# Fitting a nanobody to a GNAT family N-acetyltransferase

How can a binder cover oily side chains while satisfying the charges and polar groups beside them? That is the problem posed by this site on a GNAT family N-acetyltransferase from Alphaproteobacteria. Every structure and outcome below is a model's prediction, plausible but untested by experiment.

Target sequence: MPTLQELRQKVDLELAGGWRVTVAVRENDVVGFVAMKPNEAVLNELFVRPEAIGSGVGQALLAHAKAVMPAGFTLFTRSANARARRFYENAGLIVLRQAAHPRTGEPVTYYRWNAP

Starting nanobody: QVQLQESGGGLVMTGGSLRLSCAVSGRTFSNLNYAWFRQAPGKEREFVSGMFGITGITYSADSVKDRFTISRDKTKNTVYLQMNSLKPEDTAVYYCAARETGQSSDIPDEDNYDYWGQGTQVTVSS

Computed backbone of the complex, before any changes:
């Protein structure tokens, strides 16, 4: 299992207020991260390096997001990204809606995680 | 409107170094993820190196990972590509690209990038 470290210094100046970023580290290498807006109950981005996919890093990062936002949160991903959609659905997130990305027009799917 | 403008290309000898710059405007710098792609004559455009705007984490193609380094200067809203130990096969038009942040297990595929610069030519001579 990776270790998780919060990146406070790299986030705060450009994004102003409310962001939290946690990286997953394995053998001194960053293998993934999750970026969150807890005050808005949003998981903004979750990334796992291709070499670490299938090794539990994504699950650890998502479990961390559930702990940071225990009342629930929303996220979206590209509708065409089957891997990400399967990952979130298998983790108990439900589809809220499908829409066009407001800046790019790309189809996106919104998900919600509801606390048990 | 997001705009990307590359500069710093040119002619360099084999074994030399060059630094490309990509000026970014129209968005908060850390709200985008950045990459460099390149296209050699007669070839498809290929991923070179990428960086997540929020974290500064980088990921590079195996062919360049020990020679090229992507970096940033947030105060100048600029992404860089430092290219060392250049070879003739590095000759290409280099493109700066950016994509909106989003929940993806990022595979460096050009179809995932939303904004593109016009490109800058790098020519490595024998």
């Amino acid at each position: 299992m990776p270790t998780l470290q919060e990146l406070r210094q790299k986030v705060d100046l450009e994004l102003a207020g409310g962001w939290r970023v946690t990286v997953a580290v394995r053998e001194n290498d960053v293998v993934g991260f999750v970026a969150m807006k807890p005050n808005e109950a949003v998981l903004n981005e979750l990334f796992v390096r291709p070499e670490a996919i299938g090794s539990g890093v994504g699950q650890a990062l998502l479990a961390h997001a559930k702990a940071v936002m225990p009342a629930g949160f929303t996220l979206f991903t590209r509708s065409a990204n089957a891997r990400a959609r399967r990952f979130y659905e298998n983790a108990g997130l439900i589809v809220l809606r499908q829409a066009a990305h407001p800046r790019t027009g790309e189809p996106v799917t919104y998900y919600r995680w509801n606390a048990p | 409107q997001v705009q990307l403008q590359e500069s710093g290309g040119g002619l360099v000898m084999t074994g030399g170094s060059l630094r490309l710059s990509c000026a970014v405007s129209g968005r908060t710098f850390s709200n985008l993820n950045y990459a460099w792609f390149r296209q050699a004559p007669g070839k498809e455009r290929e991923f070179v190196s990428g960086m997540f705007g929020i974290t500064g984490i980088t990921y590079s193609a195996d062919s360049v990972k020990d020679r090229f380094t992507i970096s940033r200067d947030k105060t100048k809203n600029t992404v860089y590509l430092q290219m060392n130990s250049l070879k003739p096969e590095d000759t290409a038009v280099y493109y700066c690209a950016a994509r909106e942040t989003g929940q993806s297990s990022d595979i460096p595929d050009e179809d995932n990038y939303d904004y593109w610069g016009q490109g800058t030519q790098v020519t490595v001579s024998s």

Numbering is sequential along each chain and follows no antibody scheme. Each variant is made from, and compared with, the best design so far, called the parent.

1. Does G102S favour or disfavour binding to the target? It is predicted to favour binding, and this variant becomes the parent. In CDR3, glycine only brushes target N44 and E45, while serine also grazes F76, T77 and R78. Binder Q103 gains contact with target T77 and a hydrogen bond to the L46 backbone, and the backbone of binder T58 bonds to target R49. Serine may help mainly by settling the loop.

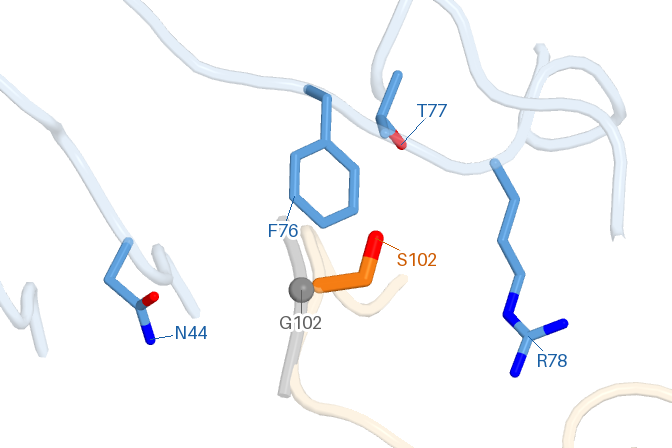
G102S, with the old residue in grey, the new one in orange and target N44, F76, T77 and R78 in blue. Throughout, dashed lines are the polar contacts of just the one model drawn; the text follows the consensus of the predictions, so the two can differ.

2. True or false: T101P makes the nanobody a weaker binder? True, predicted binding is far weaker, so the parent stays. Proline keeps this CDR3 position against target E45 but lacks the hydrogen bond that threonine makes to N44. Binder Q103 also loses its links to target L46 and T77, suggesting that the rigid ring distorts the loop.

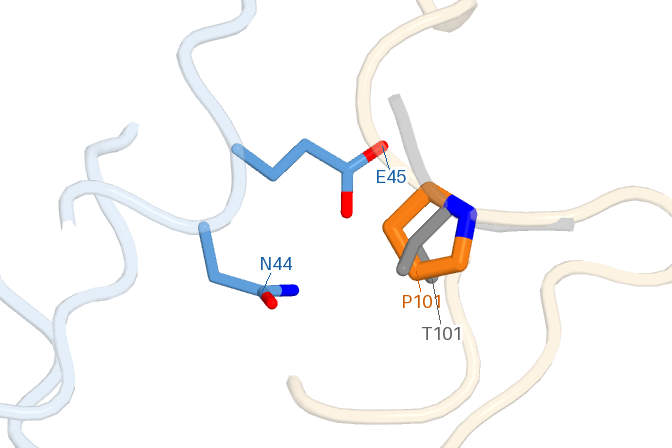
T101P beside target N44 and E45.

3. Does Y59A+S104T+D111N weaken or strengthen the binder's grip? It weakens the modelled grip and is dropped. In CDR2, Y59A trades packing against target P50 for a glancing contact with R49. In CDR3, S104T adds a backbone hydrogen bond with target L46, while D111N loses a faint contact with target R78. The lost packing may outweigh the new bond, but the three effects cannot be separated.

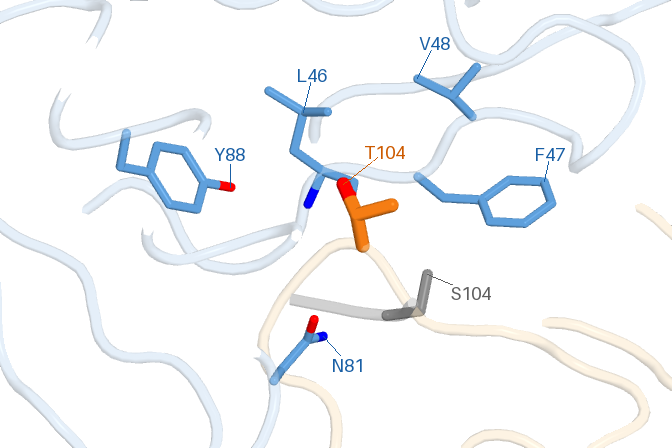
S104T with target L46, F47, N81 and Y88.

4. How does R27K+F29G+I57T fare against the target compared with the parent? It fares far worse in the prediction and is discarded. In CDR1, R27K gives up packing against target R103 but keeps a like charge nearby, and F29G loses a light touch on target E14. In CDR2, I57T retains target V30 but loses F33. The binder shifts, parting its I54 from target L15 and breaking hydrogen bonds to target N44. Any of the three mutations could contribute.

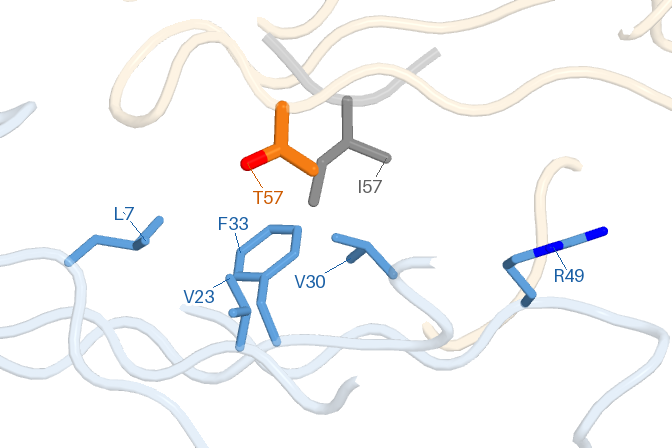
I57T with target L7, V23, V30 and F33.

5. Is R27E+N31Y+Y59E likely to make the binder stickier? No, it is predicted to be less sticky, and the parent stands. Binder positions 27 and 31 lose their target contacts. Y59E exchanges packing against target P50 for a salt bridge with R49, but lies near the like charge of target E51. The binder moves, losing the I54 contact with target L15 and the Q103 hydrogen bonds to target L46 and Y88. Charge pairing apparently does not compensate.

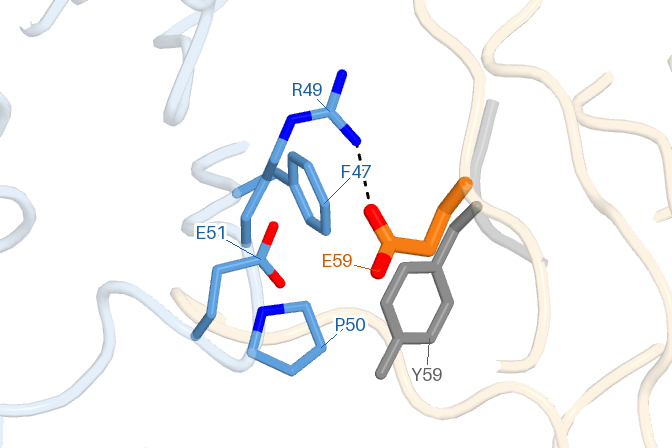
Y59E with target F47, R49, P50 and E51.

6. Is the S102D variant worse at binding than the parent? Yes, it is computed to be worse, so serine stays. Aspartate replaces several light contacts with a salt bridge to target R78. However, the binder repositions, and its I54, T58 and Y59 lose their contacts with target L15, R49 and P50, respectively. Reaching the arginine seems to come at the expense of CDR2.

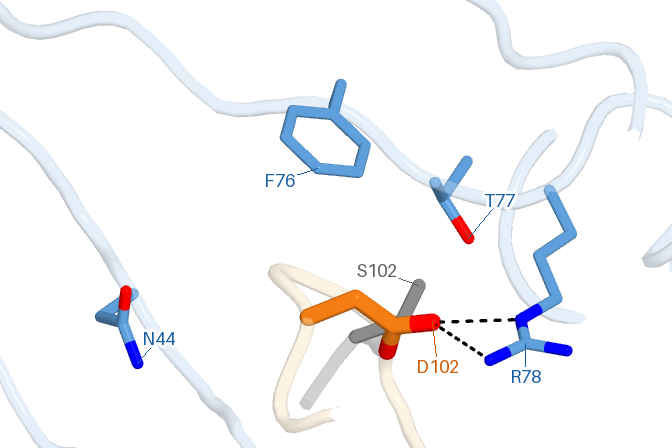
S102D with target N44, F76, T77 and R78.

7. Does N112I favour or disfavour binding? It strongly disfavours predicted binding and is not kept. This CDR3 asparagine rests against target R78 and hydrogen-bonds to it through the backbone, whereas isoleucine scarcely reaches it. The pose changes, and binder T101 loses its hold on target N44 and E45. The branched side chain may be unable to support the same loop shape.

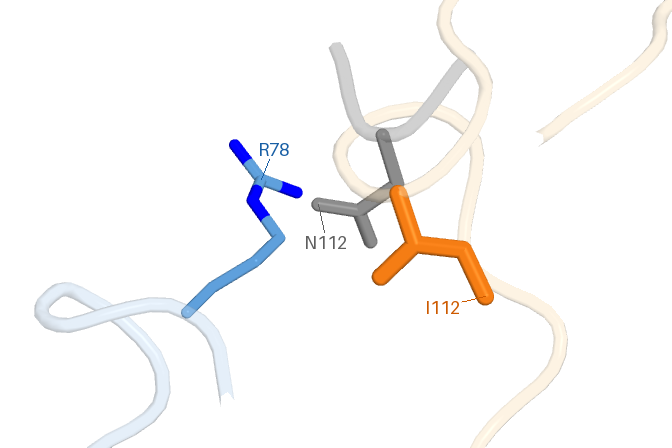
N112I beside target R78.

8. True or false: Q103A makes the nanobody a weaker binder? False, it is predicted to be stronger and becomes the parent. Glutamine hydrogen-bonds to the backbone of target N44, L46 and F76. Alanine bonds to those same residues through its own backbone, while still nestling against target L75 and Y88. Binder S105 adds a backbone bond with target L46, and binder S102 and I54 gain packing against target F76 and F33. The shorter side chain probably lets the loop lie directly against the target's strands.

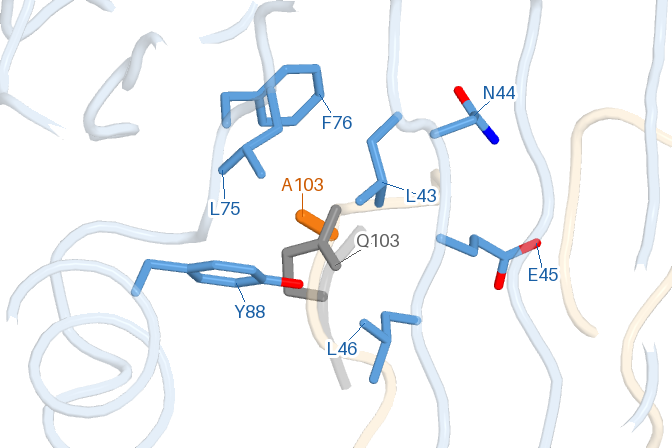
Q103A with target N44, L46, L75, F76 and Y88.

9. Does S102N weaken or strengthen the grip? Neither, the modelled grip is essentially unchanged, and serine is retained. Asparagine keeps the contact with target F76 and adds T77, to no evident benefit. The position seems to accommodate a modest, neutral polar side chain.

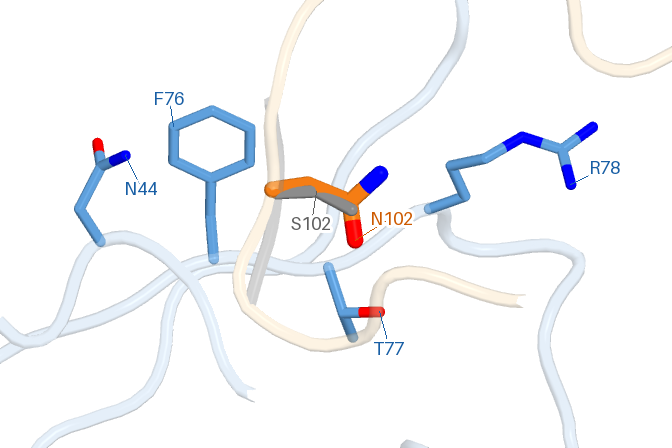
S102N with target N44, F76, T77 and R78.

10. How does I107K fare compared with the parent? It fares about equally in the prediction, so the parent stays. This CDR3 position loses contact with target P50, and binder S105 loses its backbone bond with target L46. Meanwhile, binder S104 and S105 gain hydrogen bonds to target N81, and binder D106 meets target R78. The gains and losses may cancel.

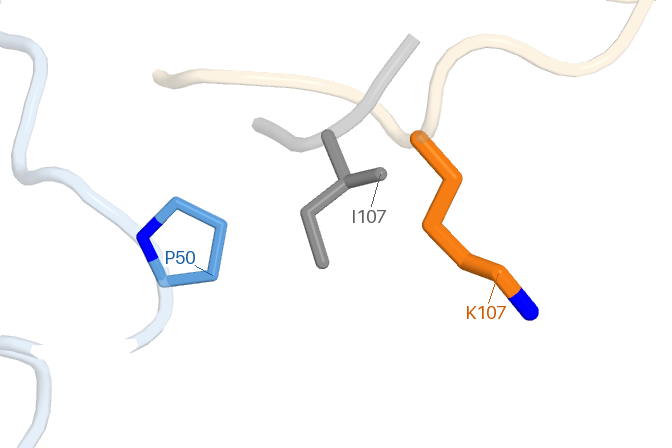
I107K with target P50.

11. Is S30I+S104G+D114S likely to make the binder stickier? Yes, it is predicted to be stickier, and all three mutations are carried forward. In CDR1, S30I replaces a faint contact with target E14 with hydrophobic packing against L15. S104G trades contact with target A84 for a backbone hydrogen bond to N81. D114S surrenders a salt bridge with target R78 but removes a negative charge near target E106. Each could help, though none is tested alone.

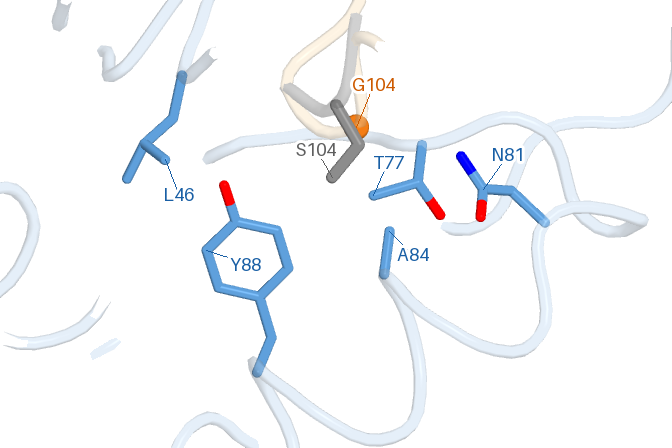
S104G with target L46, N81, A84 and Y88.

12. Is N33H+S102F+N112R worse at binding than the parent? Yes, it is computed to be far worse and is set aside. N33H loses a CDR1 hydrogen bond to target E45, and N112R presses a positive charge against target R78. S102F spreads from target F76 onto T77, R78, H101, E106 and V108. The lost bond, the repulsion or the ring's bulk could each be responsible, and broader contact evidently guarantees nothing.

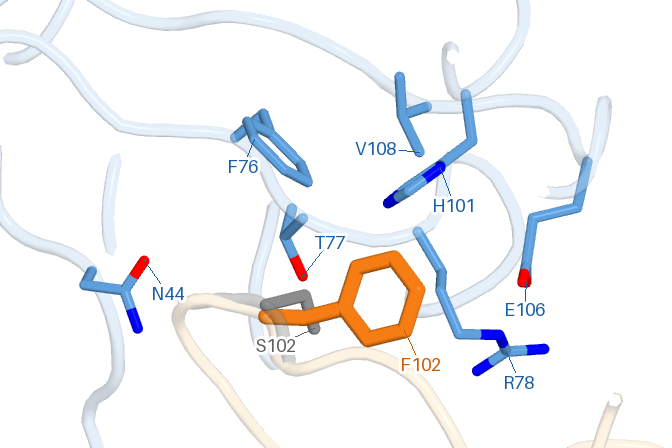
S102F with target F76, T77, R78, H101, E106 and V108.

13. Does R27K+T58I+D106G favour or disfavour binding? It disfavours binding in the model, and the parent stands. Each mutation removes an interaction: binder R27 packing against target R103, the binder T58 backbone bond to target R49, and the binder D106 salt bridge with target R78. Binder I54 also slips off target V21 and F33. New contacts from binder T55 and Y59 appear insufficient, and no single loss can be blamed.

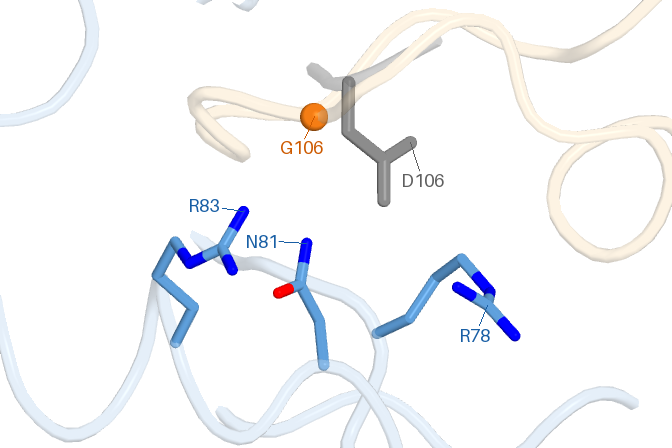
D106G with target R78, N81 and R83.

14. True or false: F52S makes the nanobody a weaker binder? True, predicted binding weakens, so phenylalanine stays. Its ring in CDR2 lies against target F33 and F47, while serine keeps only F33. Binder I54 also loses target L15, V21 and F33, suggesting that the ring both covers hydrophobic surface and positions its neighbour.

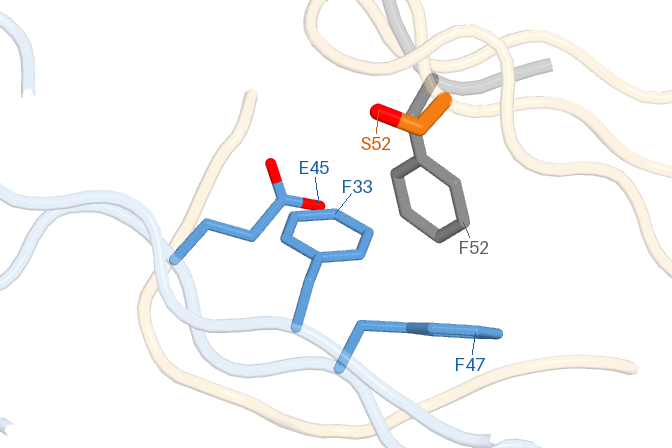
F52S with target F33, E45 and F47.

15. Does T55G weaken or strengthen the grip? It weakens the predicted grip and is dropped. This CDR2 threonine leans on target F33, whereas glycine makes no lasting contact. The backbone bond between binder S105 and target L46 also disappears. Lost packing and a more flexible loop are plausible causes.

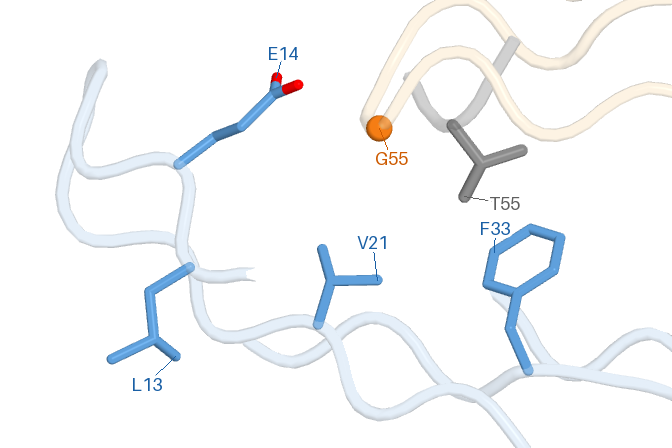
T55G with target L13, E14, V21 and F33.

16. How does I54L fare compared with the parent? Its computed binding is about equal, and isoleucine is kept. Leucine still covers target L15, W19 and V21 but misses F33 and A35, and binder S105 loses its backbone bond with target L46. A hydrophobic side chain of the same size seems to preserve enough of the fit.

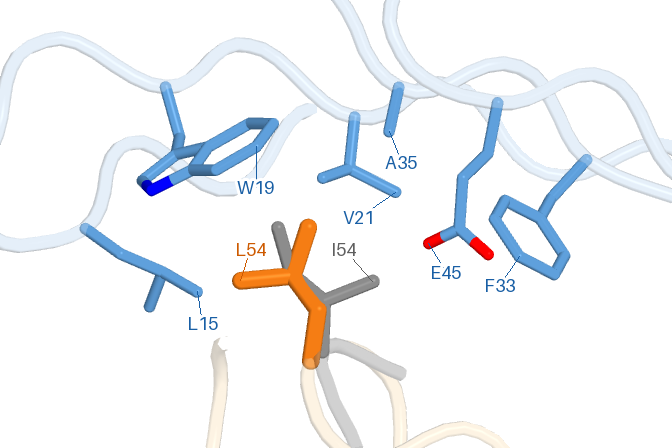
I54L with target L15, W19, V21, F33 and A35.

17. Is A103F likely to make the binder stickier? No, it is predicted to be far less sticky, and alanine remains. Phenylalanine sits against target R78, H101 and E106 instead of L75 and Y88, and the backbone bonds to target N44, L46 and F76 vanish. The ring is probably too bulky for alanine's niche and pulls the loop off the strands.

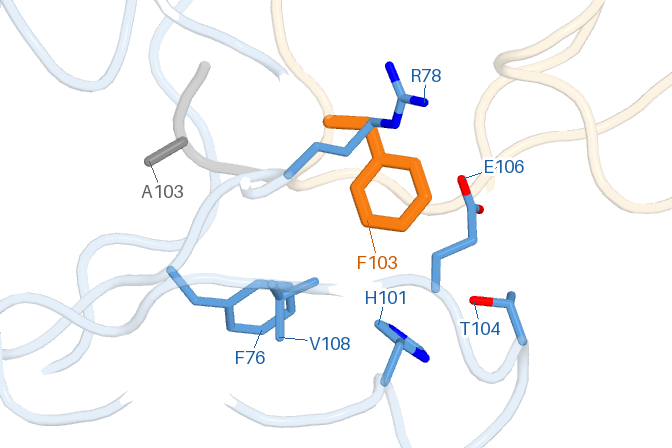
A103F, with the old binder laid onto the new pose, beside target F76, R78, H101 and E106.

The best design is variant 11, which carries S30I+G102S+Q103A+S104G+D114S. It is predicted to bind far better than the starting nanobody, and its interface is modelled with confidence.

Final sequence: QVQLQESGGGLVMTGGSLRLSCAVSGRTFINLNYAWFRQAPGKEREFVSGMFGITGITYSADSVKDRFTISRDKTKNTVYLQMNSLKPEDTAVYYCAARETSAGSDIPDEDNYSYWGQGTQVTVSS

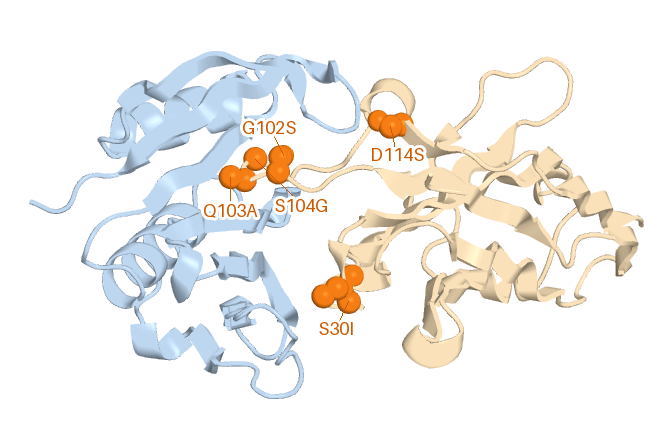
The final complex, with the target in pale blue, the binder in pale orange and side chains that differ from the start as orange spheres.

What, then, does this target want from a binder? The predictions favour a CDR3 whose backbone hydrogen-bonds directly to the backbone of target N44, L46 and F76. That calls for a small residue at binder position 103, where alanine beats glutamine and far outperforms phenylalanine. Beside it, they favour threonine at 101 to bond with target N44, and neutral serine or asparagine at 102.

They also favour hydrophobic cover for target L15, W19, V21, F33 and F47. The binder supplies this with an aromatic ring at 52, isoleucine or leucine at 54 and threonine at 55. Binder I30, G104 and S114 are supported only as a group. The contacts of binder N33, I57, T58 and D106 look worth keeping, although that evidence also comes from combined mutations, while position 107 tolerates lysine.

The predictions argue against proline at binder position 101, aspartate at 102, a bulky ring at 103, isoleucine at 112 and trimming the side chains at 52 or 55. A new salt bridge is not expected to help if it unseats the packing and hydrogen bonds already in place.